Biochemist: The target is a response regulator receiver domain-containing protein: MSSKIANLWIIDDDPMSSFYIKRLAELGELAHIITIYNSAQGAIDYLLHHKNSQEHLPNVILLDIYMPEIDGWEFLAELKKIESLLVKKPEIYIISSSNHPKDLSRADTFPEVRAYFQKPVTLDILKKVVTALN

The starting nanobody, numbered sequentially rather than by an antibody scheme, is: EVQLVESGGGLVKPGGSLRLSCAASGFTFDDASMNWFRQAPGKEREFVSAIGYDGGIRYADSVKGRFTISRDNAKNSLYLQMNSLRAEDTAVYYCVTREGRGGLGYNYWGQGTLVTVSS

Computed backbone of the complex, before any changes:
Amino acid sequence: MSSKIANLWIIDDDPMSSFYIKRLAELGELAHIITIYNSAQGAIDYLLHHKNSQEHLPNVILLDIYMPEIDGWEFLAELKKIESLLVKKPEIYIISSSNHPKDLSRADTFPEVRAYFQKPVTLDILKKVVTALN
Amino acid sequence: EVQLVESGGGLVKPGGSLRLSCAASGFTFDDASMNWFRQAPGKEREFVSAIGYDGGIRYADSVKGRFTISRDNAKNSLYLQMNSLRAEDTAVYYCVTREGRGGLGYNYWGQGTLVTVSS
Repeated sequence: MSSKIANLWIIDDDPMSSFYIKRLAELGELAHIITIYNSAQGAIDYLLHHKNSQEHLPNVILLDIYMPEIDGWEFLAELKKIESLLVKKPEIYIISSSNHPKDLSRADTFPEVRAYFQKPVTLDILKKVVTALN
Repeated sequence: EVQLVESGGGLVKPGGSLRLSCAASGFTFDDASMNWFRQAPGKEREFVSAIGYDGGIRYADSVKGRFTISRDNAKNSLYLQMNSLRAEDTAVYYCVTREGRGGLGYNYWGQGTLVTVSS
């Protein structure tokens, strides 16, 4: 048995996309806790509320970039402002429909970003996320 | 197997210079985005500089005008020329790549090389 992600977040405004990714993670038994945020603001608020609680904070975040209101880049910027307050720092995996060179180069400036994958997500990609944690 | 090996770190006085190198193997270097990050003791990892496969160059504001990134695709090597060093530049410097064509895929980190700027 491969190790599991203790606390996995999916931040993606598209309910079909987020449900599909959650379903893949469930079928692969890849995580103990899976939480969907359909908006970046909800995720930010939760991080701040639970900043001192290791068991409530995520280990891994699968982050969509193009979302209404607050996009994935703004989420990363907000995370950078508060990460010193968090008792646990999540690893970020960008999962986006975009492979535009500007987006890819922008991702290079965020040290917490472990990978950039193009949608659609596959079970093999998610298994690699679990393997990379080890 | 992606391998990144940094070298060139050391002890230097304020105002001095160092040149860091990163020897890369296990991927198509020409296709990859190459980056320098650093981490000072007790601090978060911080972006320093990037050079894309297309030659696009970026610097953190804190190092602009003092640091110069370059790459030599024939030697699979990345460089960072650091001039006018300050105490706050003291950190472990990491070579980082996203090895997939066009910058898709995983980020890989070297083991780092220590730069100490002290009197």

Structural biologist: All structures and binding changes here are computed predictions, not measurements.

Biochemist: Binder N35 in CDR1 rests against target D108, and G105 in CDR3 shares a backbone hydrogen bond with target Y116. Suppose someone swaps in N35Y and G105L. Is that an upgrade for binding?

Structural biologist: No, a large predicted downgrade, with no reliable bound arrangement. Either larger side chain might crowd the interface. The starting design remains the parent.

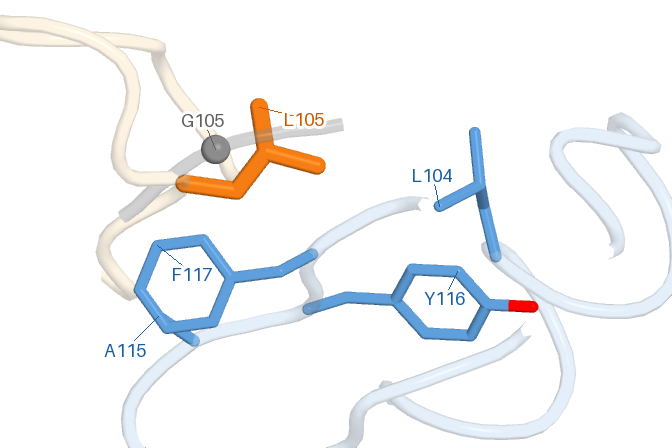
G105L near target A115, Y116 and F117, with the old residue gray, the new one orange and target residues blue. In every panel, a dashed line is a polar contact in that particular model; only those that persist from model to model count as bonds in the text.

Biochemist: The binder's L104 touches the target's N99, L104, Y116 and Q118. Does the L104W variant show enhanced affinity over the parent?

Structural biologist: Yes, predicted affinity is greatly enhanced. Tryptophan keeps target N99, Y116 and Q118 and adds S96, S98 and F117, probably because its broad rings cover more surface. Binder G102 gains a backbone hydrogen bond to target N99, while binder R98 loses one to the backbone of target L104. This variant becomes the parent.

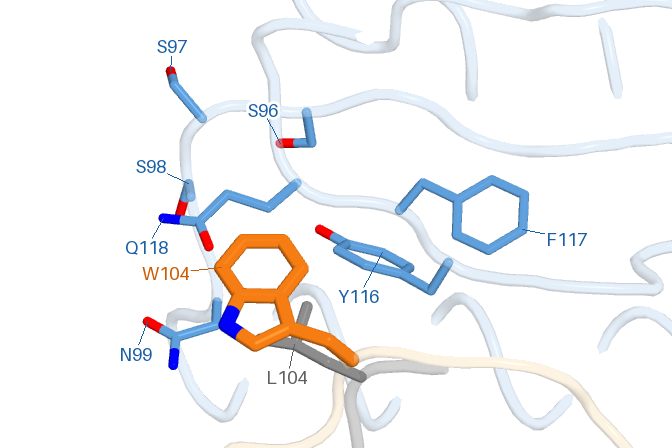
L104W among target S96, S98, N99, Y116, F117 and Q118.

Biochemist: Binder N107 hydrogen-bonds to the backbones of target V113 and R114 and leans on R114. N107Q: keep or toss?

Structural biologist: Toss; predicted binding worsens sharply, and the nanobody's placement becomes uncertain. Glutamine retains the amide, but its extra carbon may push that group out of register with the target backbone.

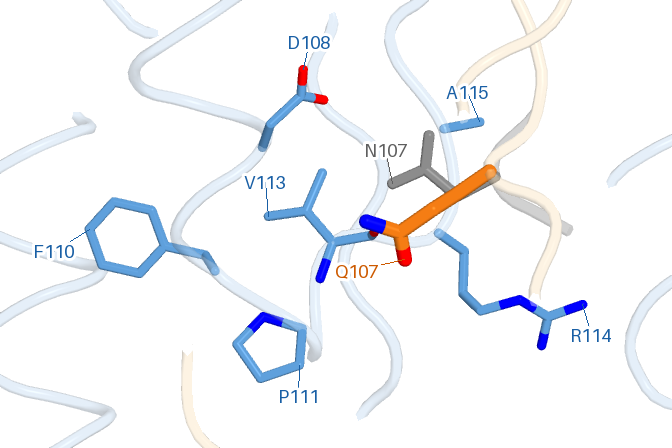
N107Q beside target P111, V113 and R114.

Biochemist: Binder W104 covers the target patch around N99 and Y116, and neighboring G105 pairs with that tyrosine's backbone. Does the variant with W104R and G105S lose affinity?

Structural biologist: Yes, much of the predicted affinity is lost, and no dependable complex emerges. Arginine may replace the rings poorly, or serine may disturb the backbone pairing.

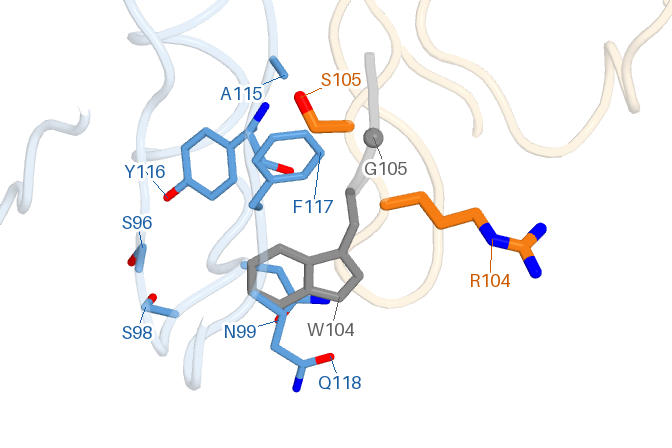
W104R and G105S overlaid on the parent's pose, near target N99, Y116 and Q118.

Biochemist: Binder D54 in CDR2 only grazes target P101, while W104 lies against target S96, S98, N99 and Y116 through Q118. Do D54L and W104H make this binder stickier?

Structural biologist: No, it is predicted to be far less sticky, with no trustworthy contacts to inspect. I suspect the tryptophan's loss, given how much it touches, but this pair cannot establish that.

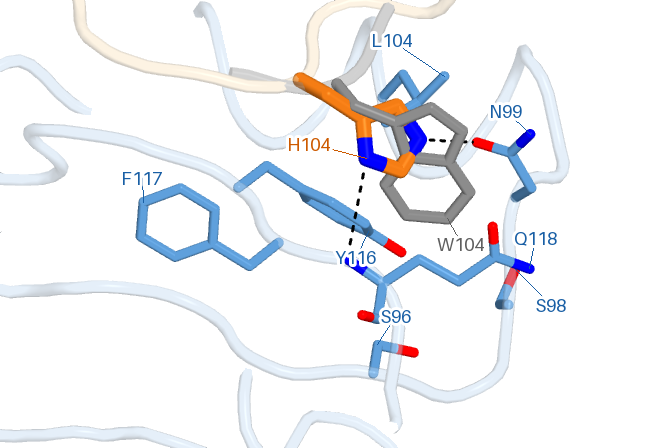
W104H with target S98, N99, Y116 and Q118.

Biochemist: Near W104 and its patch, binder Y106 now touches target Y93, A115 and A132. Suppose someone swaps in W104D and Y106K. Is that an upgrade?

Structural biologist: No, a steep downgrade in modelled binding, leaving the docking unresolved. Both substitutions replace rings with charges, which likely sacrifices packing and adds a cost for shedding water.

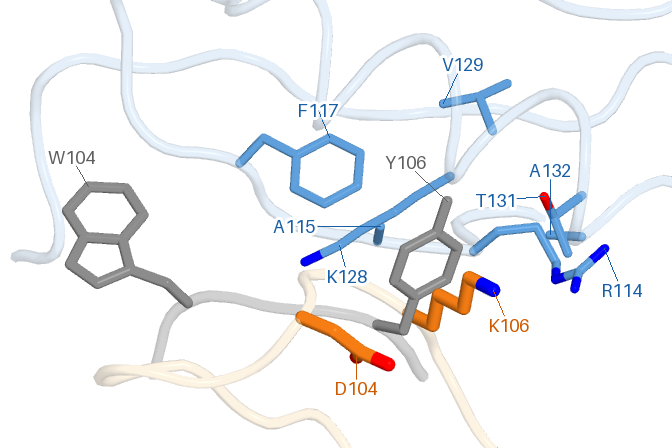
W104D and Y106K overlaid on the parent's pose, with target A115, F117, K128 and A132.

Biochemist: Binder R98 forms a salt bridge with target D108 and touches target Y116; binder G103 just brushes target L104 and Y116. Does the variant with R98F and G103M show enhanced affinity?

Structural biologist: No, predicted affinity is greatly diminished, and the binder has no clear seat. Phenylalanine cannot form the salt bridge, and methionine may restrict the loop; either could be responsible.

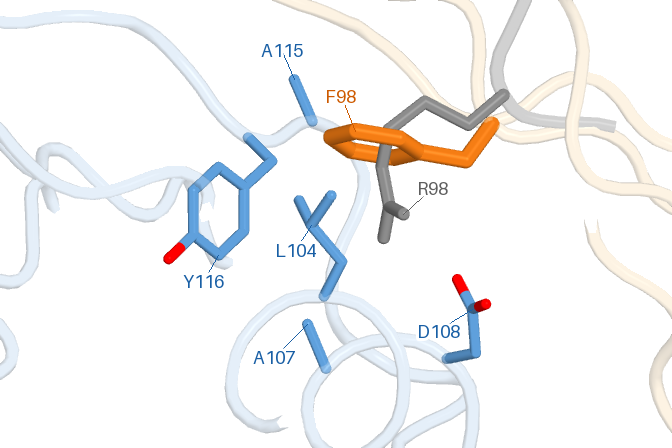
R98F overlaid on the parent's pose, near target L104, D108 and Y116.

Biochemist: Back to binder W104, whose contacts stretch from target S96 to Q118. W104H alone: keep or toss?

Structural biologist: Toss; computed binding worsens greatly even without D54L, and the complex is poorly defined. Histidine is aromatic, but probably too small and polar for this patch.

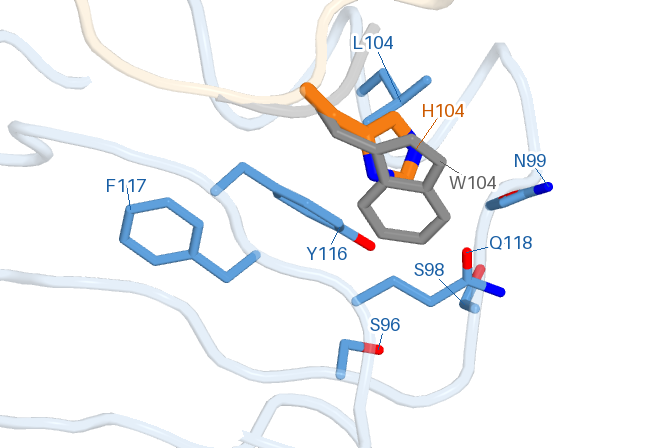
W104H among target S96, N99, Y116 and F117.

Biochemist: Binder R98 pairs with target D108 and lies against target Y116. Does the R98L variant lose affinity?

Structural biologist: Yes, predicted affinity falls a long way, with no convincing placement. Leucine offers a hydrocarbon surface without the charge or reach, suggesting that those matter here.

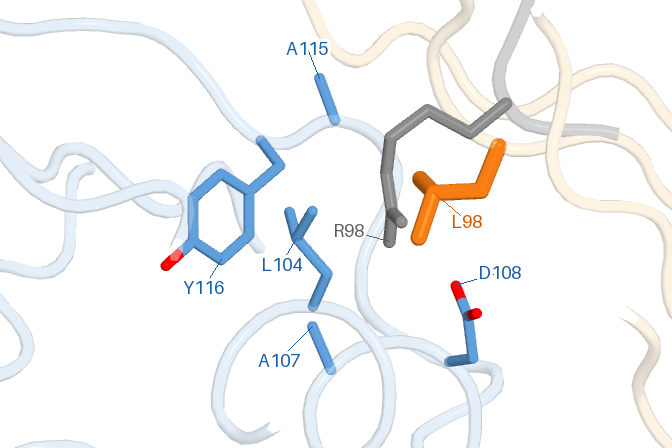
R98L overlaid on the parent's pose, beside target D108 and Y116.

Biochemist: Binder W104 spreads its rings across target N99, Y116 and their neighbors. Does W104S make the binder stickier?

Structural biologist: No, much less sticky in the prediction, and its new contacts are uncertain. Serine presumably leaves most of that surface uncovered.

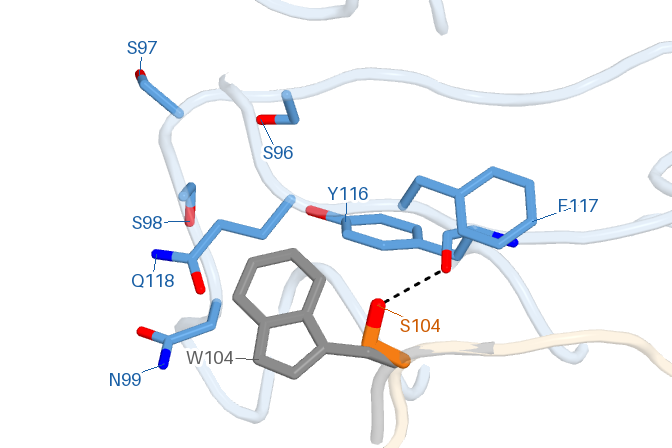
W104S near target S96, S98, N99 and Y116.

Biochemist: Binder N35 sits against target D108. Suppose someone swaps in N35Y alone. Is that an upgrade?

Structural biologist: No, a predicted downgrade. Tyrosine still touches target D108 and even adds a hydrogen bond to it. However, binder F37 loses contact with target F110, and binder E44 loses its salt bridge to target K89. The bulky ring may shift the framework, costing more than the new bond provides.

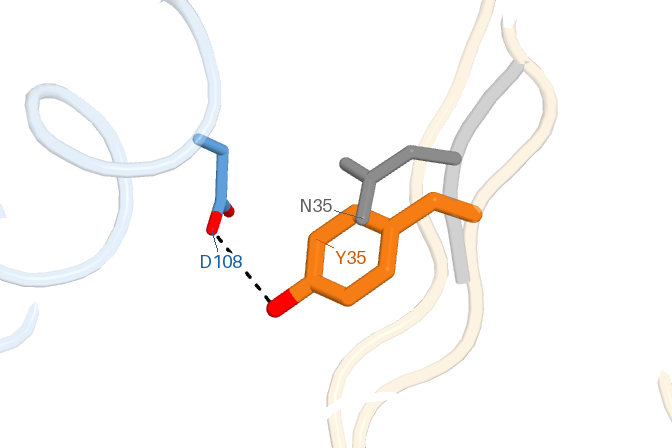
N35Y beside target D108.

Biochemist: Binder R98 reaches target D108 and Y116. Does the R98V variant show enhanced affinity over the parent?

Structural biologist: No, expected affinity is severely diminished, and the bound geometry is unclear. Valine, leucine and phenylalanine differ in shape but all lack charge, which points to the salt bridge as the likely requirement.

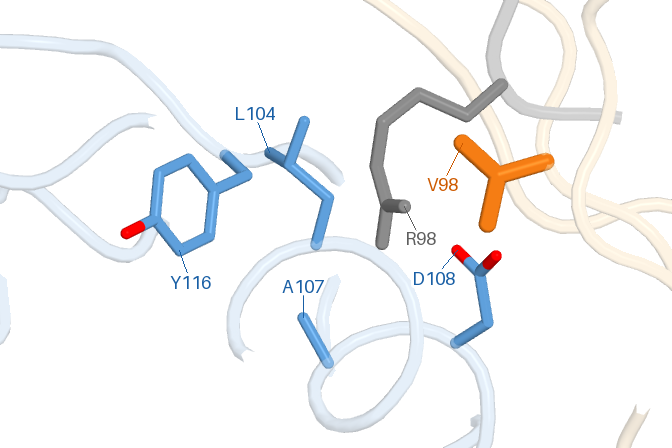
R98V near target L104, A107, D108 and Y116.

Biochemist: Binder S33 in CDR1 makes only glancing contact with target D108 in this parent. S33G: keep or toss?

Structural biologist: Toss; predicted binding worsens greatly, without a settled orientation. So faint a contact doesn't explain that, though glycine might loosen the loop.

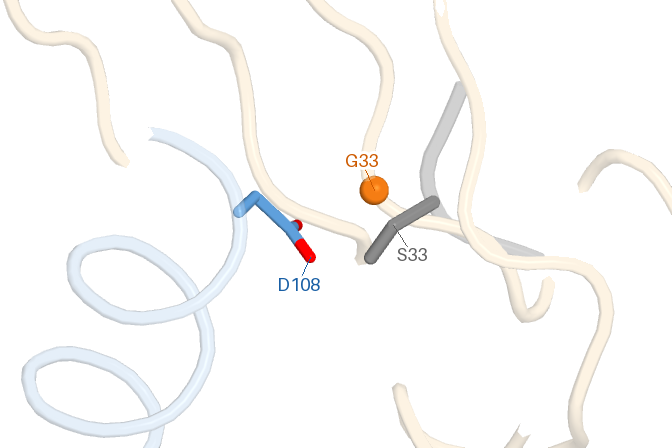
S33G beside target D108.

Biochemist: Binder W104 covers the target's S96 and N99 patch, and Y106 meets target Y93, A115 and A132. Does the variant with W104Y and Y106F lose affinity?

Structural biologist: Yes, predicted affinity is lost. F106 keeps those contacts and adds target F117 and K128. Y104 picks up target L104 but gives up S96, S98 and F117, and binder G102 loses its hydrogen bond to target N99. Tyrosine's footprint matches the original leucine's, so reduced coverage is a plausible cause, although the substitutions aren't separated.

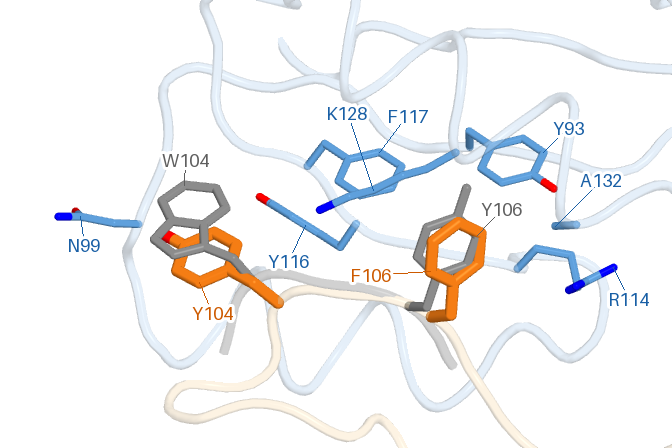
W104Y and Y106F with target Y93, N99, Y116, F117 and K128.

Biochemist: Binder S33 skims target D108, while N107 bonds to the target backbone at V113 and R114. Do S33Y and N107E make the binder stickier?

Structural biologist: No, far less sticky as modelled, with no credible docking. Glutamate's side chain cannot donate a hydrogen bond as asparagine's can, and tyrosine may crowd target D108. Their shares are unknown.

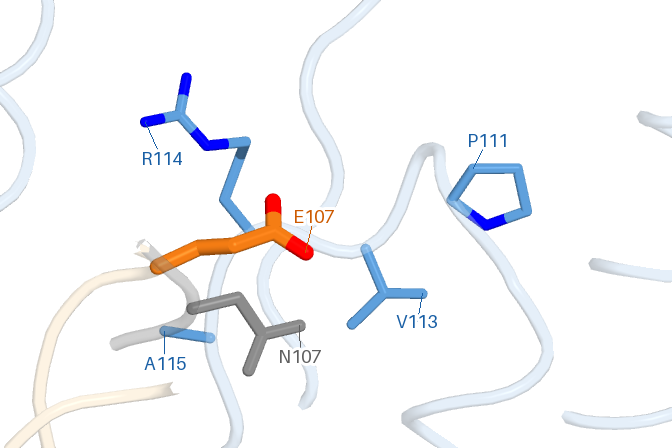
N107E near target P111, V113, R114 and A115.

Biochemist: Binder G103 lightly touches target L104 and Y116, next to the broad contact made by W104. Suppose someone swaps in G103L and W104S. Is that an upgrade?

Structural biologist: No, a large predicted downgrade, and the interface cannot be read reliably. W104S is already very damaging alone; the adjacent leucine apparently cannot stand in for the missing rings.

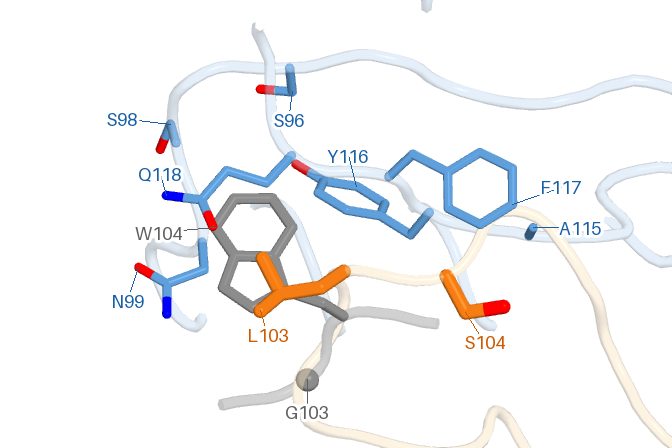
G103L and W104S overlaid on the parent's pose, near target N99, Y116 and Q118.

Biochemist: Binder N35 touches target D108, and Y106 touches target Y93, A115 and A132. Does the variant with N35K and Y106F show enhanced affinity?

Structural biologist: Yes, predicted affinity is greatly enhanced, and both substitutions carry forward. K35 forms a salt bridge with target D108, while F106 adds target F117 and K128. Binder F47 gains contact with target D108 and binder R58 with target T109, although binder R98 no longer rests on target Y116. A second positive charge plausibly suits the aspartate, and phenylalanine may fit its largely nonpolar surroundings better. Neither substitution appears alone, so the credit belongs to the pair.

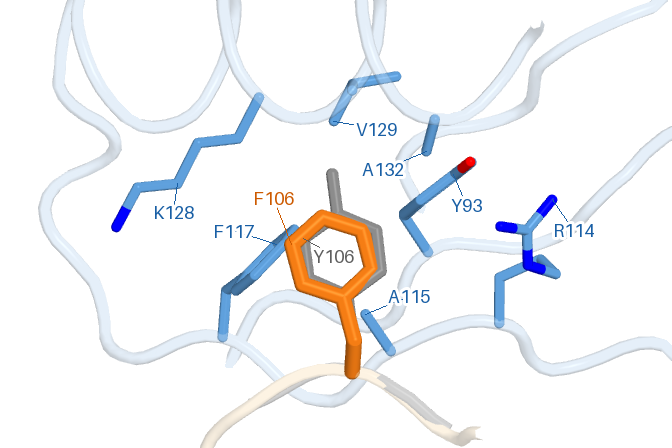
Y106F among target Y93, A115, F117, K128 and A132.

Biochemist: Which design is best overall?

Structural biologist: The one carrying N35K, L104W and Y106F, predicted to bind far better than the start, with a confidently modelled interface: EVQLVESGGGLVKPGGSLRLSCAASGFTFDDASMKWFRQAPGKEREFVSAIGYDGGIRYADSVKGRFTISRDNAKNSLYLQMNSLRAEDTAVYYCVTREGRGGWGFNYWGQGTLVTVSS

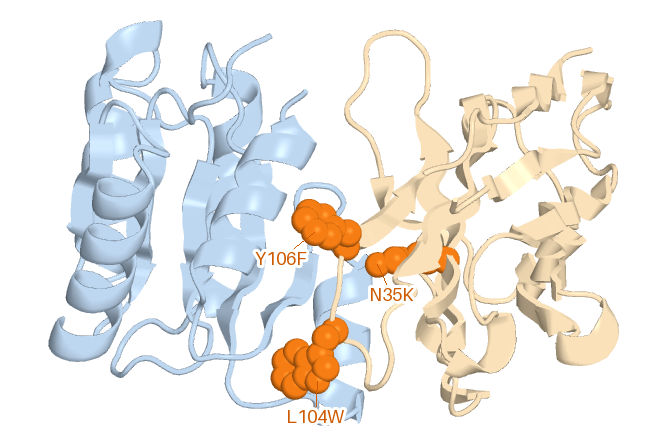
The whole final complex, with the target pale blue, the binder pale orange and side chains that differ from the start as orange spheres.

Biochemist: What does this target want from a binder?

Structural biologist: The predictions favor a CDR3 lying along the target strand from A115 to Q118, with two aromatic anchors. Binder position 104 does best with tryptophan, spanning target S98, N99 and Y116 through Q118. Position 106 suits a ring against target Y93, A115 and A132, phenylalanine in the best design. Binder G105 and N107 supply hydrogen bonds to the target backbone.

They also favor positive charge around target D108, from binder R98 and probably K35, with S33 adding a hydrogen bond. The binder's framework aromatics F37, F47 and W109 cover the target from D108 to P111, though no variant tests them.

They disfavor smaller or charged residues at binder position 104, hydrophobic replacements for R98, a longer side chain at 107, tyrosine at 35 and glycine at 33. Enlarging G103 or G105 also looks risky, though that evidence comes only from paired substitutions.